The target is a bacterial peptidase S24/S26A/S26B/S26C domain-containing protein.

Target sequence: MDERQWAIVAVDALARGEVVQVRPRGHSMRGRIEDGSRVTLAPCLPDDLAVGDVVLARVRGWLLVLHQIVDIQAGRFQIGTTSGRIDGWVSAADIVGRVIAVEESDESFHEI

Starting nanobody, numbered sequentially along the chain: QVQLVESGGGSVQAGGSLRLSCAASGNTSRVFKRGWFRQGPGKEREGVASIYVSPGYAYYTDSVKGRFTISQDNAKNTIYLQMNSLKPEDTAMYFCAGADYDDDDDDGDDFDEYWGRGTQVTVSS

Predicted complex (target, then binder):
Amino acid sequence: MDERQWAIVAVDALARGEVVQVRPRGHSMRGRIEDGSRVTLAPCLPDDLAVGDVVLARVRGWLLVLHQIVDIQAGRFQIGTTSGRIDGWVSAADIVGRVIAVEESDESFHEI
Amino acid sequence: QVQLVESGGGSVQAGGSLRLSCAASGNTSRVFKRGWFRQGPGKEREGVASIYVSPGYAYYTDSVKGRFTISQDNAKNTIYLQMNSLKPEDTAMYFCAGADYDDDDDDGDDFDEYWGRGTQVTVSS
Repeated sequence: MDERQWAIVAVDALARGEVVQVRPRGHSMRGRIEDGSRVTLAPCLPDDLAVGDVVLARVRGWLLVLHQIVDIQAGRFQIGTTSGRIDGWVSAADIVGRVIAVEESDESFHEI
Repeated sequence: QVQLVESGGGSVQAGGSLRLSCAASGNTSRVFKRGWFRQGPGKEREGVASIYVSPGYAYYTDSVKGRFTISQDNAKNTIYLQMNSLKPEDTAMYFCAGADYDDDDDDGDDFDEYWGRGTQVTVSS
């Protein structure tokens, strides 16, 4: 399955009001969500969102990211990474779901 | 690296149909999503339709659902927008877009976006 297909699967499940577990790849959330962690996403209401929440969000009008809320103003949400990169501002309609649990991979790093 | 060229725009009476094409060239192997955006007179650019290259899921803005269909021919690196039941409100410059993963992105989640020059669609009442 394509690495980005986890996001497509998550969007479909969250739109049905379901909790879904996915295993995203990347380093954009290093220090909070390590590459290959199992992440549990749930549907969310805008009033329940806070700065620091990790969300599945549509940024730049069409691209799905699993990044954090770094600011909230007037019902809009600023999305960014743990490295401080800012994706931009999105509306509540662009927030597809919220991370409610993160489990590190069971696989151990082994020097070969 | 990726170049996008739109074609198929033009003038049509309300109720008519047009089919837009967007051919991609260059290193397209990492492009994972392609789409159509539009900008009407005095308005901000808005998304119209998009498609994931695999497995081909399509998404539409509400105002075009049931009237517009995005499709792809991956052998030709081309996406299409079939526009039926056109309305004067659909008058806009239509832009093709593509996204791939940024190879130089240390975070692994940054994207390169590619945009065409646009093709004009004018719907007269």

All structures here are computed, and the effect of each change is inferred from how a model rates the interface, with nothing measured.

## Step 1: D107 and D109

As long as D107→Y and D109→S are included, the binder is predicted to fall far short of the starting design, which remains the template. In the template's CDR3, D109 hydrogen bonds to target S28 and H67, while D107 only brushes that region. The variant has no reliable pose, so the loss cannot be traced to either change.

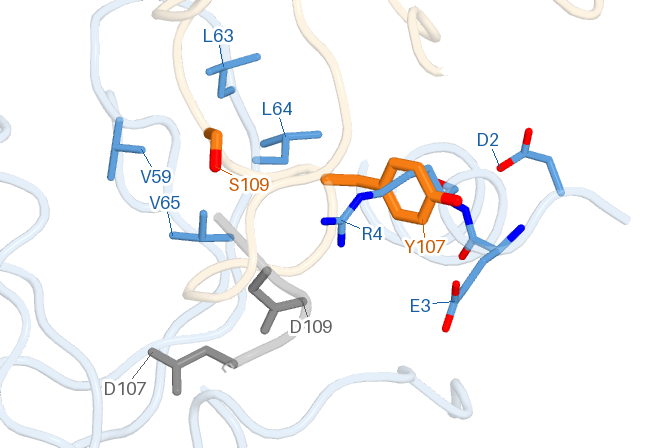
D107→Y and D109→S overlaid on the earlier pose near target R4, L63 and V65, with old side chains gray, new ones orange and target residues blue. Each close-up shows one of several predicted models, with close polar atoms joined by dashes; the text counts only contacts that most of the models share.

## Step 2: K33

When K33→L is applied, binding should strengthen greatly, and the variant becomes the template. In CDR1, lysine lies against target W62 and hydrogen bonds to its backbone. Leucine gives up that bond but contacts both W62 and L63, and binder Y52 gains packing and a hydrogen bond at target L64. An uncharged, greasy side chain probably suits this hydrophobic strand better.

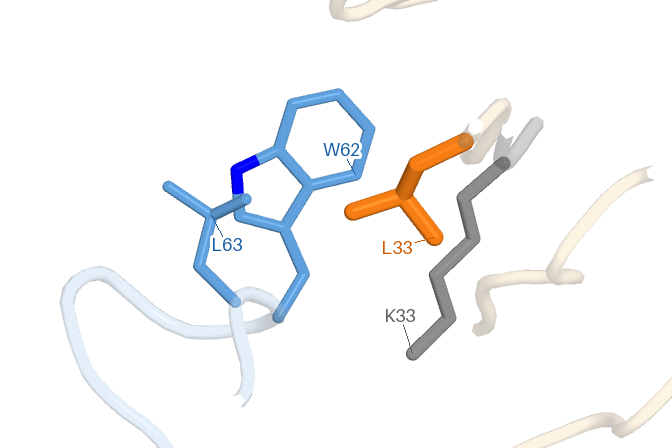
K33→L beside target W62 and L63.

## Step 3: D105

D105→G leaves predicted binding essentially unchanged and is not kept. This CDR3 aspartate only grazes target R85, and glycine makes no lasting contact. Opposite charges so loosely paired apparently contribute little.

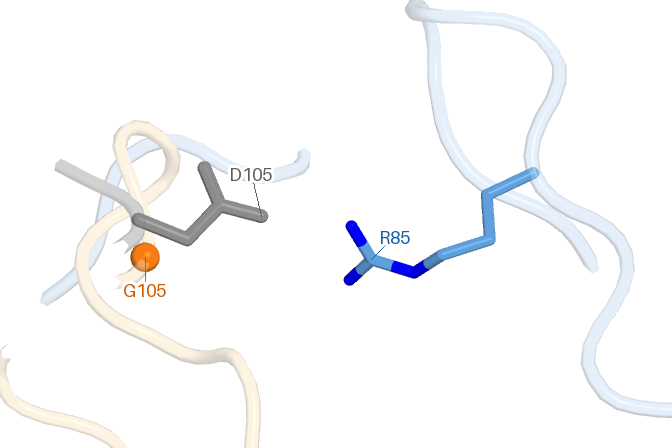
D105→G beside target R85.

## Step 4: R34, S50 and D106

All told, the variant with R34→F, S50→R and D106→W is expected to bind far more weakly, and it is dropped. Arginine at CDR2 position 50 still meets target W62 but brings a positive charge close to target R58, a plausible source of repulsion. Binder F32 and L33 also lose target L63. Positions 34 and 106 make little contact before or after, though their effects cannot be separated out.

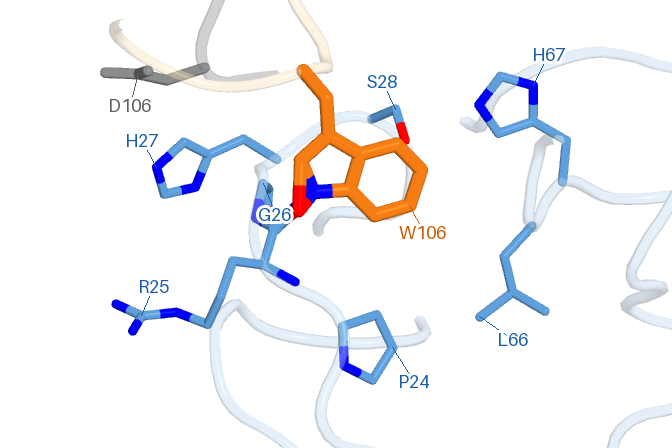
D106→W near target H27, S28 and H67, with the old binder overlaid on the new pose.

## Step 5: L33, G35 and D107

For binding the target, L33→V, G35→V and D107→E presumably make the binder far inferior to the template, which stays. The shorter valine at 33 keeps target W62 but no longer reaches L63. Valine at 35 now presses on W62, while binder S50, A97 and E113 lose contacts with it, suggesting crowding. New hydrogen bonds from binder E107 to target S28 and S83 do not make up the difference.

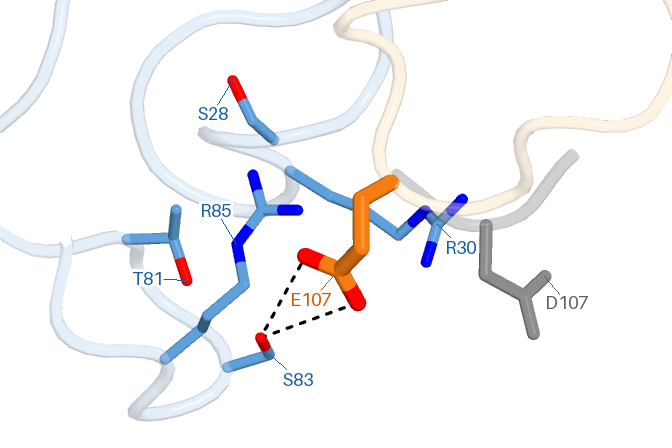
D107→E near target S28, R30 and S83.

## Step 6: G98

With G98→W included, the binder is predicted to track the template closely, and the change is not adopted. Glycine and tryptophan at this CDR3 position both just skim target W62, so the added bulk gains no real packing. Binder E113 loses its hydrogen bond to W62 at no evident cost.

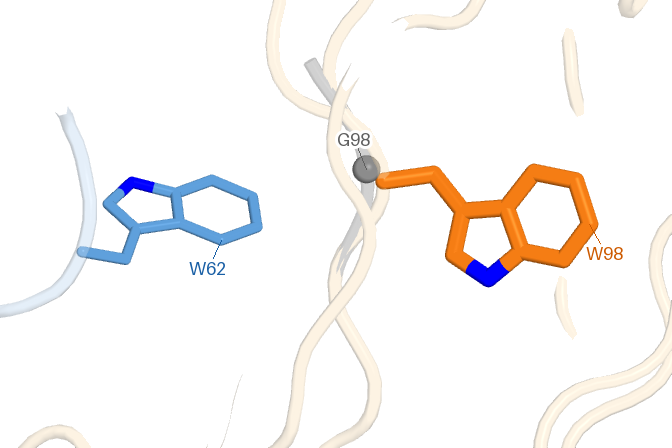
G98→W beside target W62.

## Step 7: S54, D107 and F111

When S54→V, D107→R and F111→G are applied, binding should hold about steady, so the template stands. Binder V54 picks up target M1, and R107 hydrogen bonds to the backbone of target R25. Glycine at 111 surrenders the ring's contacts with target R4 and L63, and binder D109 lets go of target S28. Either gains offset losses or these contacts matter little.

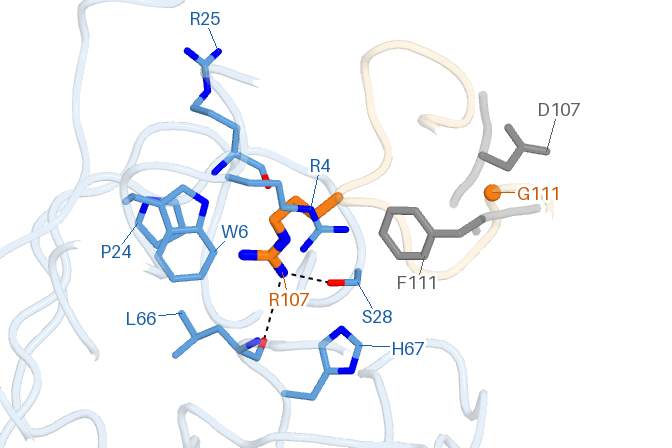
D107→R and F111→G near target R4, R25 and S28, with the old binder overlaid on the new pose.

## Step 8: G35, S50 and G108

Together, G35→Y, S50→Q and G108→M sharply weaken predicted binding and are discarded. In the template, binder G35 and S50 sit by target W62, while G108 has no stable contact. The variant yields no trustworthy pose. Larger side chains may leave too little room for W62, but no single change is isolated.

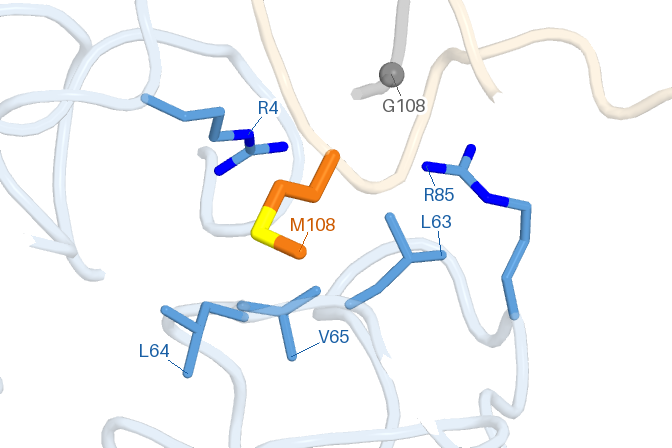
G108→M overlaid on the earlier pose near target R4, L63 and R85.

## Step 9: Y57 and Y59

Overall, the variant with Y57→P and Y59→F is predicted to bind more weakly and is set aside. In CDR2, Y57 covers target helix residues I8 and V11, whereas proline reaches only I8. Position 59, without its hydroxyl, shifts from target R58 to V11 and L64. Binder Y52 loses its hydrogen bond to the L64 backbone and L33 loses target L63, so the disturbance seems to spread.

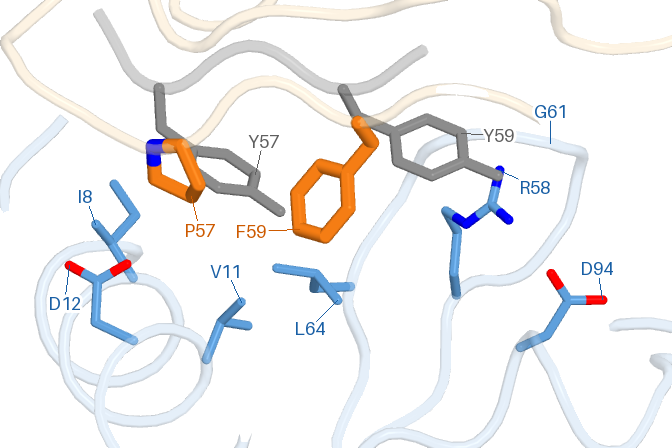
Y57→P and Y59→F near target I8, V11, R58 and L64.

## Step 10: R34, G35 and Y59

As a binder, the variant with R34→W, G35→W and Y59→W is presumably much inferior to the template, and it goes no further. Binder R34 and G35 originally lie at the edge of target W62, and Y59 rests on target R58. No dependable pose emerges to explain the result, although poor tolerance of bulk at 35 would fit steps 5 and 8 too.

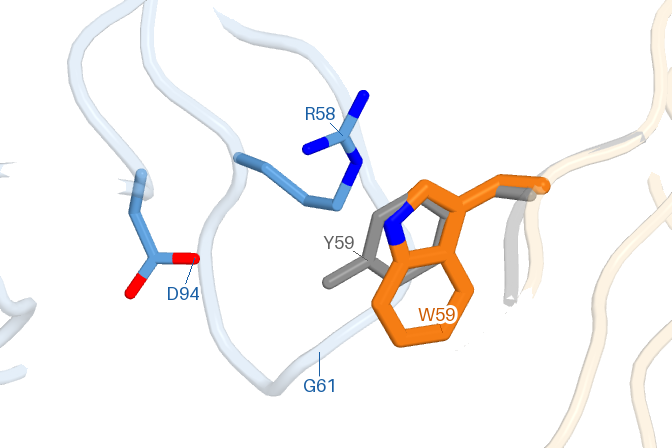
Y59→W near target R58, G61 and D94.

## Step 11: A97 and G98

As long as A97→I and G98→I are included, the binder is expected to underperform the template, so neither is kept. Position 97 still contacts target W62 and 98 still only grazes it, but binder E113 loses its packing there and Y52 loses its bond to target L64. Since 98 tolerates tryptophan, crowding at 97 is the likelier cause, though unproven.

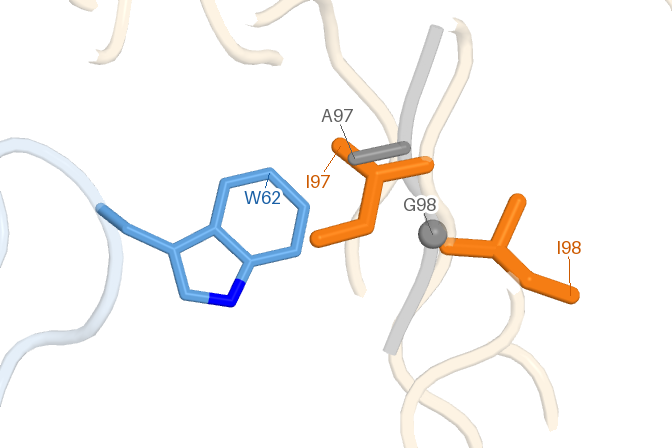
A97→I and G98→I beside target W62.

## Step 12: Y101 and F111

When Y101→D and F111→V are applied, binding should strengthen, and this variant becomes the template. In CDR3, Y101 lies against target E3, whereas aspartate forms a salt bridge with neighboring R4. Valine at 111 keeps target L63 but releases R4. The target arginine thus trades an aromatic neighbor for an opposite charge, which may explain the pair's benefit.

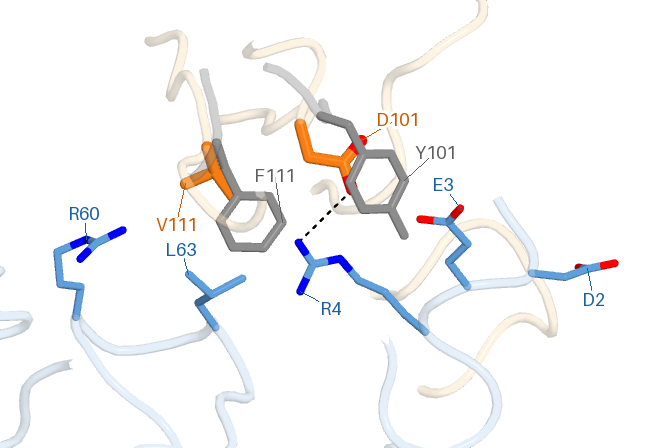
Y101→D and F111→V near target E3, R4 and L63.

## Step 13: Y52

Y52→A greatly weakens predicted binding and is rejected. This CDR2 tyrosine spans target R4, I8 and L64 and hydrogen bonds to the L64 backbone. Alanine scarcely reaches I8, and binder L33 also loses target L63. Because the change is made alone, it is good evidence that the tyrosine anchors the binder between the target's helix and strand.

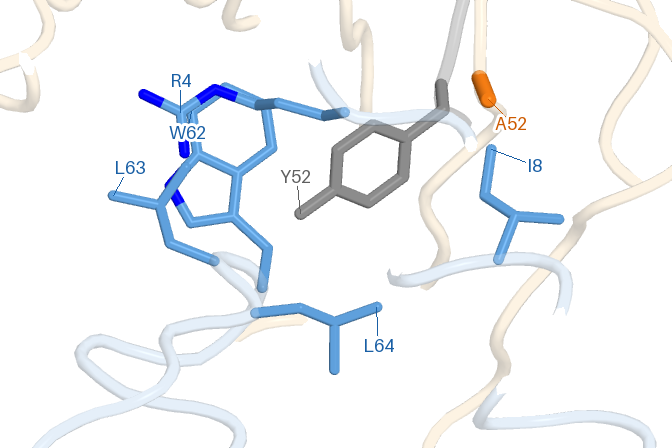
Y52→A near target R4, I8 and L64.

## Step 14: P55, Y57 and D101

All told, the variant with P55→V, Y57→S and D101→P is modelled as binding more weakly, and the template is retained. Valine at 55 preserves contact with target Q5 and I8. Serine at 57, however, loses tyrosine's packing on target I8 and V11 and its hydrogen bond to R58. Binder P101 keeps packing and a backbone hydrogen bond at target R4 but cannot form the salt bridge. Either loss could be responsible.

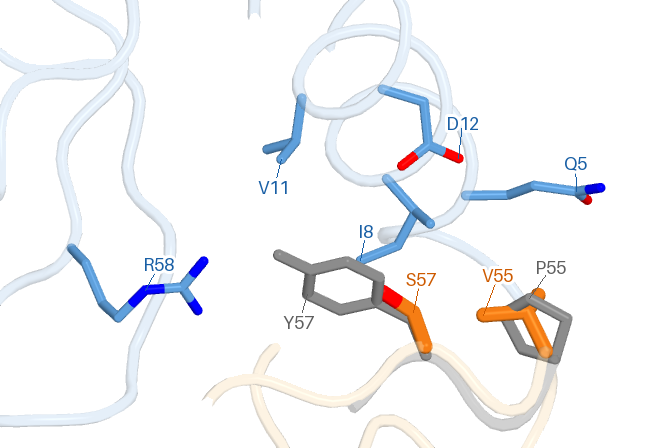
P55→V and Y57→S near target Q5, I8, V11 and R58.

## Step 15: S50

In terms of binding, S50→D presumably leaves the binder far behind the template, and it is not carried forward. Serine sits against target W62, and with aspartate no credible pose is found. As arginine and glutamine also appear in much poorer variants, the likely problem is added size or polarity beside the ring, more than the sign of the charge.

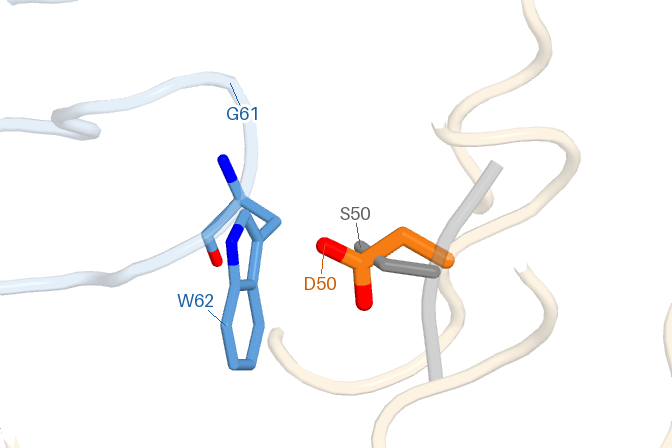
S50→D beside target G61 and W62.

## Step 16: S50 and Y57

With S50→T and Y57→W included, the binder is predicted to trail the template, which stays in place. Threonine still contacts target W62. Tryptophan keeps target I8 and V11 and swaps the hydrogen bond with R58 for one with D12. Yet binder F32 and L33 lose target L63, and Y52 loses its bond to target L64. Even these conservative enlargements appear to shift the central fit.

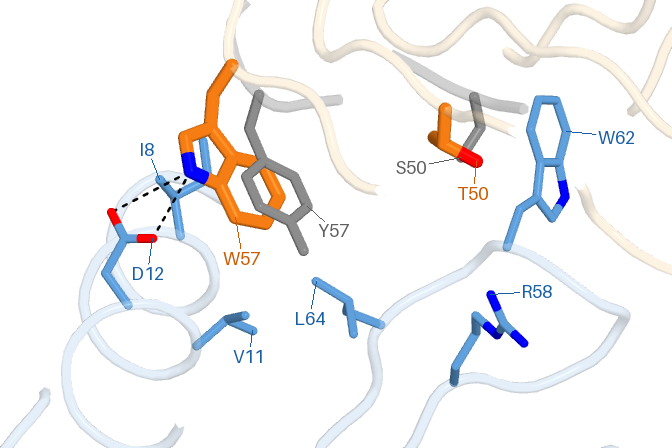
S50→T and Y57→W near target I8, D12, R58 and W62.

## Step 17: S54 and E113

When S54→D and E113→Q are applied, binding should stay much the same, and neither is adopted. Position 54 remains marginal, near target D2 and Q5. Glutamine at CDR3 position 113 keeps the packing and hydrogen bond with target W62 but loses the salt bridge to R60. That bridge may be dispensable, or offset by a new one between binder D107 and target R30.

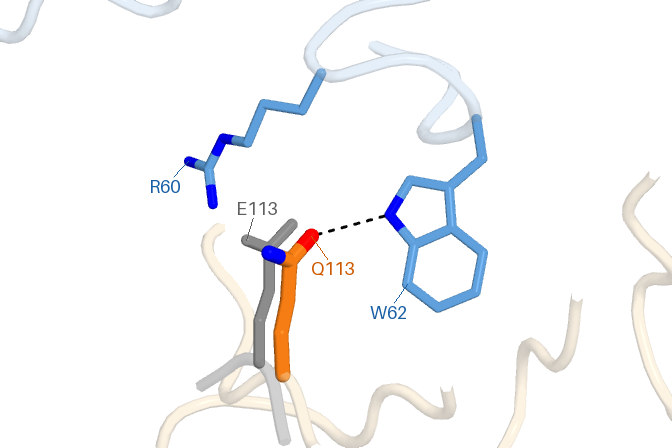
E113→Q beside target R60 and W62.

## Step 18: R34, P55 and G108

R34→M, P55→S and G108→D together strengthen predicted binding, giving a new template. Where CDR3 glycine has no steady contact, aspartate hydrogen bonds to target S83 and forms a salt bridge with R85. Position 34 remains peripheral to target W62. Serine at 55 loosens contact with target Q5 and I8, while binder S54 settles against target D2. The aspartate offers the clearest explanation, but it is not tested alone.

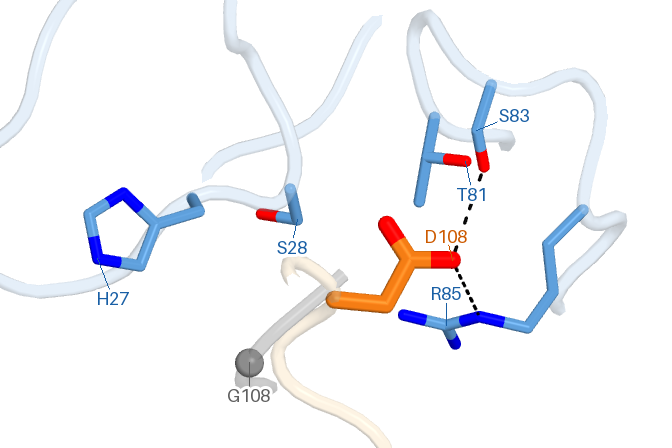
G108→D near target S28, S83 and R85.

## Step 19: Y52, Y57 and D101

Taken as a whole, the variant with Y52→H, Y57→S and D101→P is expected to bind far more weakly and is dropped. Histidine at 52 keeps target I8 but loses both the packing and the hydrogen bond at L64. Serine at 57 again gives up target V11 and R58, and proline at 101 trades the salt bridge with target R4 for contact with E3. The drop is larger than in step 14, consistent with an added cost from replacing binder Y52.

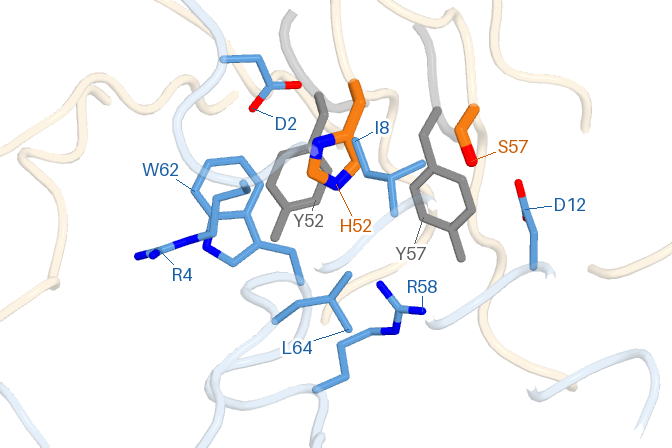
Y52→H and Y57→S near target I8, R58 and L64.

## The resulting design

The best design is the template from step 18, carrying K33→L, R34→M, P55→S, Y101→D, G108→D and F111→V. It is predicted to bind far better than the start, with a confidently modelled interface.

Final sequence: QVQLVESGGGSVQAGGSLRLSCAASGNTSRVFLMGWFRQGPGKEREGVASIYVSSGYAYYTDSVKGRFTISQDNAKNTIYLQMNSLKPEDTAMYFCAGADDDDDDDDDDDVDEYWGRGTQVTVSS

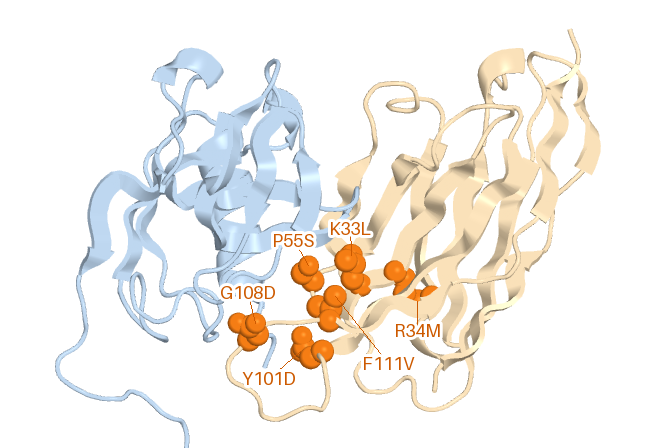
The whole final complex, with the target pale blue, the binder pale orange and side chains that differ from the start as orange spheres.

## What the target wants

The predictions favor a close, largely hydrophobic fit on the target's W62–L64 strand. Single changes give the firmest support for three binder residues: leucine at 33 against target W62 and L63, serine at 50 beside W62, and tyrosine at 52 bridging target I8 and L64. Combined changes also favor small binder residues at 35 and 97, and tyrosine at 57 against target I8, V11 and R58.

Around this core, the predictions favor acidic side chains that reach the target's arginines. In the final model, binder D101 pairs with target R4, D107 with R30, D108 and D110 with R85, and E113 with R60. These pairs are probably not equally important, and changes at binder 54, 98, 105 and 113 appear in variants with little net effect.

The changes to avoid, as modelled, are added bulk or charge in the binder's pocket for target W62, a positive charge near target R58, and anything that pulls binder L33 off target L63 or breaks the hydrogen bond from binder Y52 to the target L64 backbone.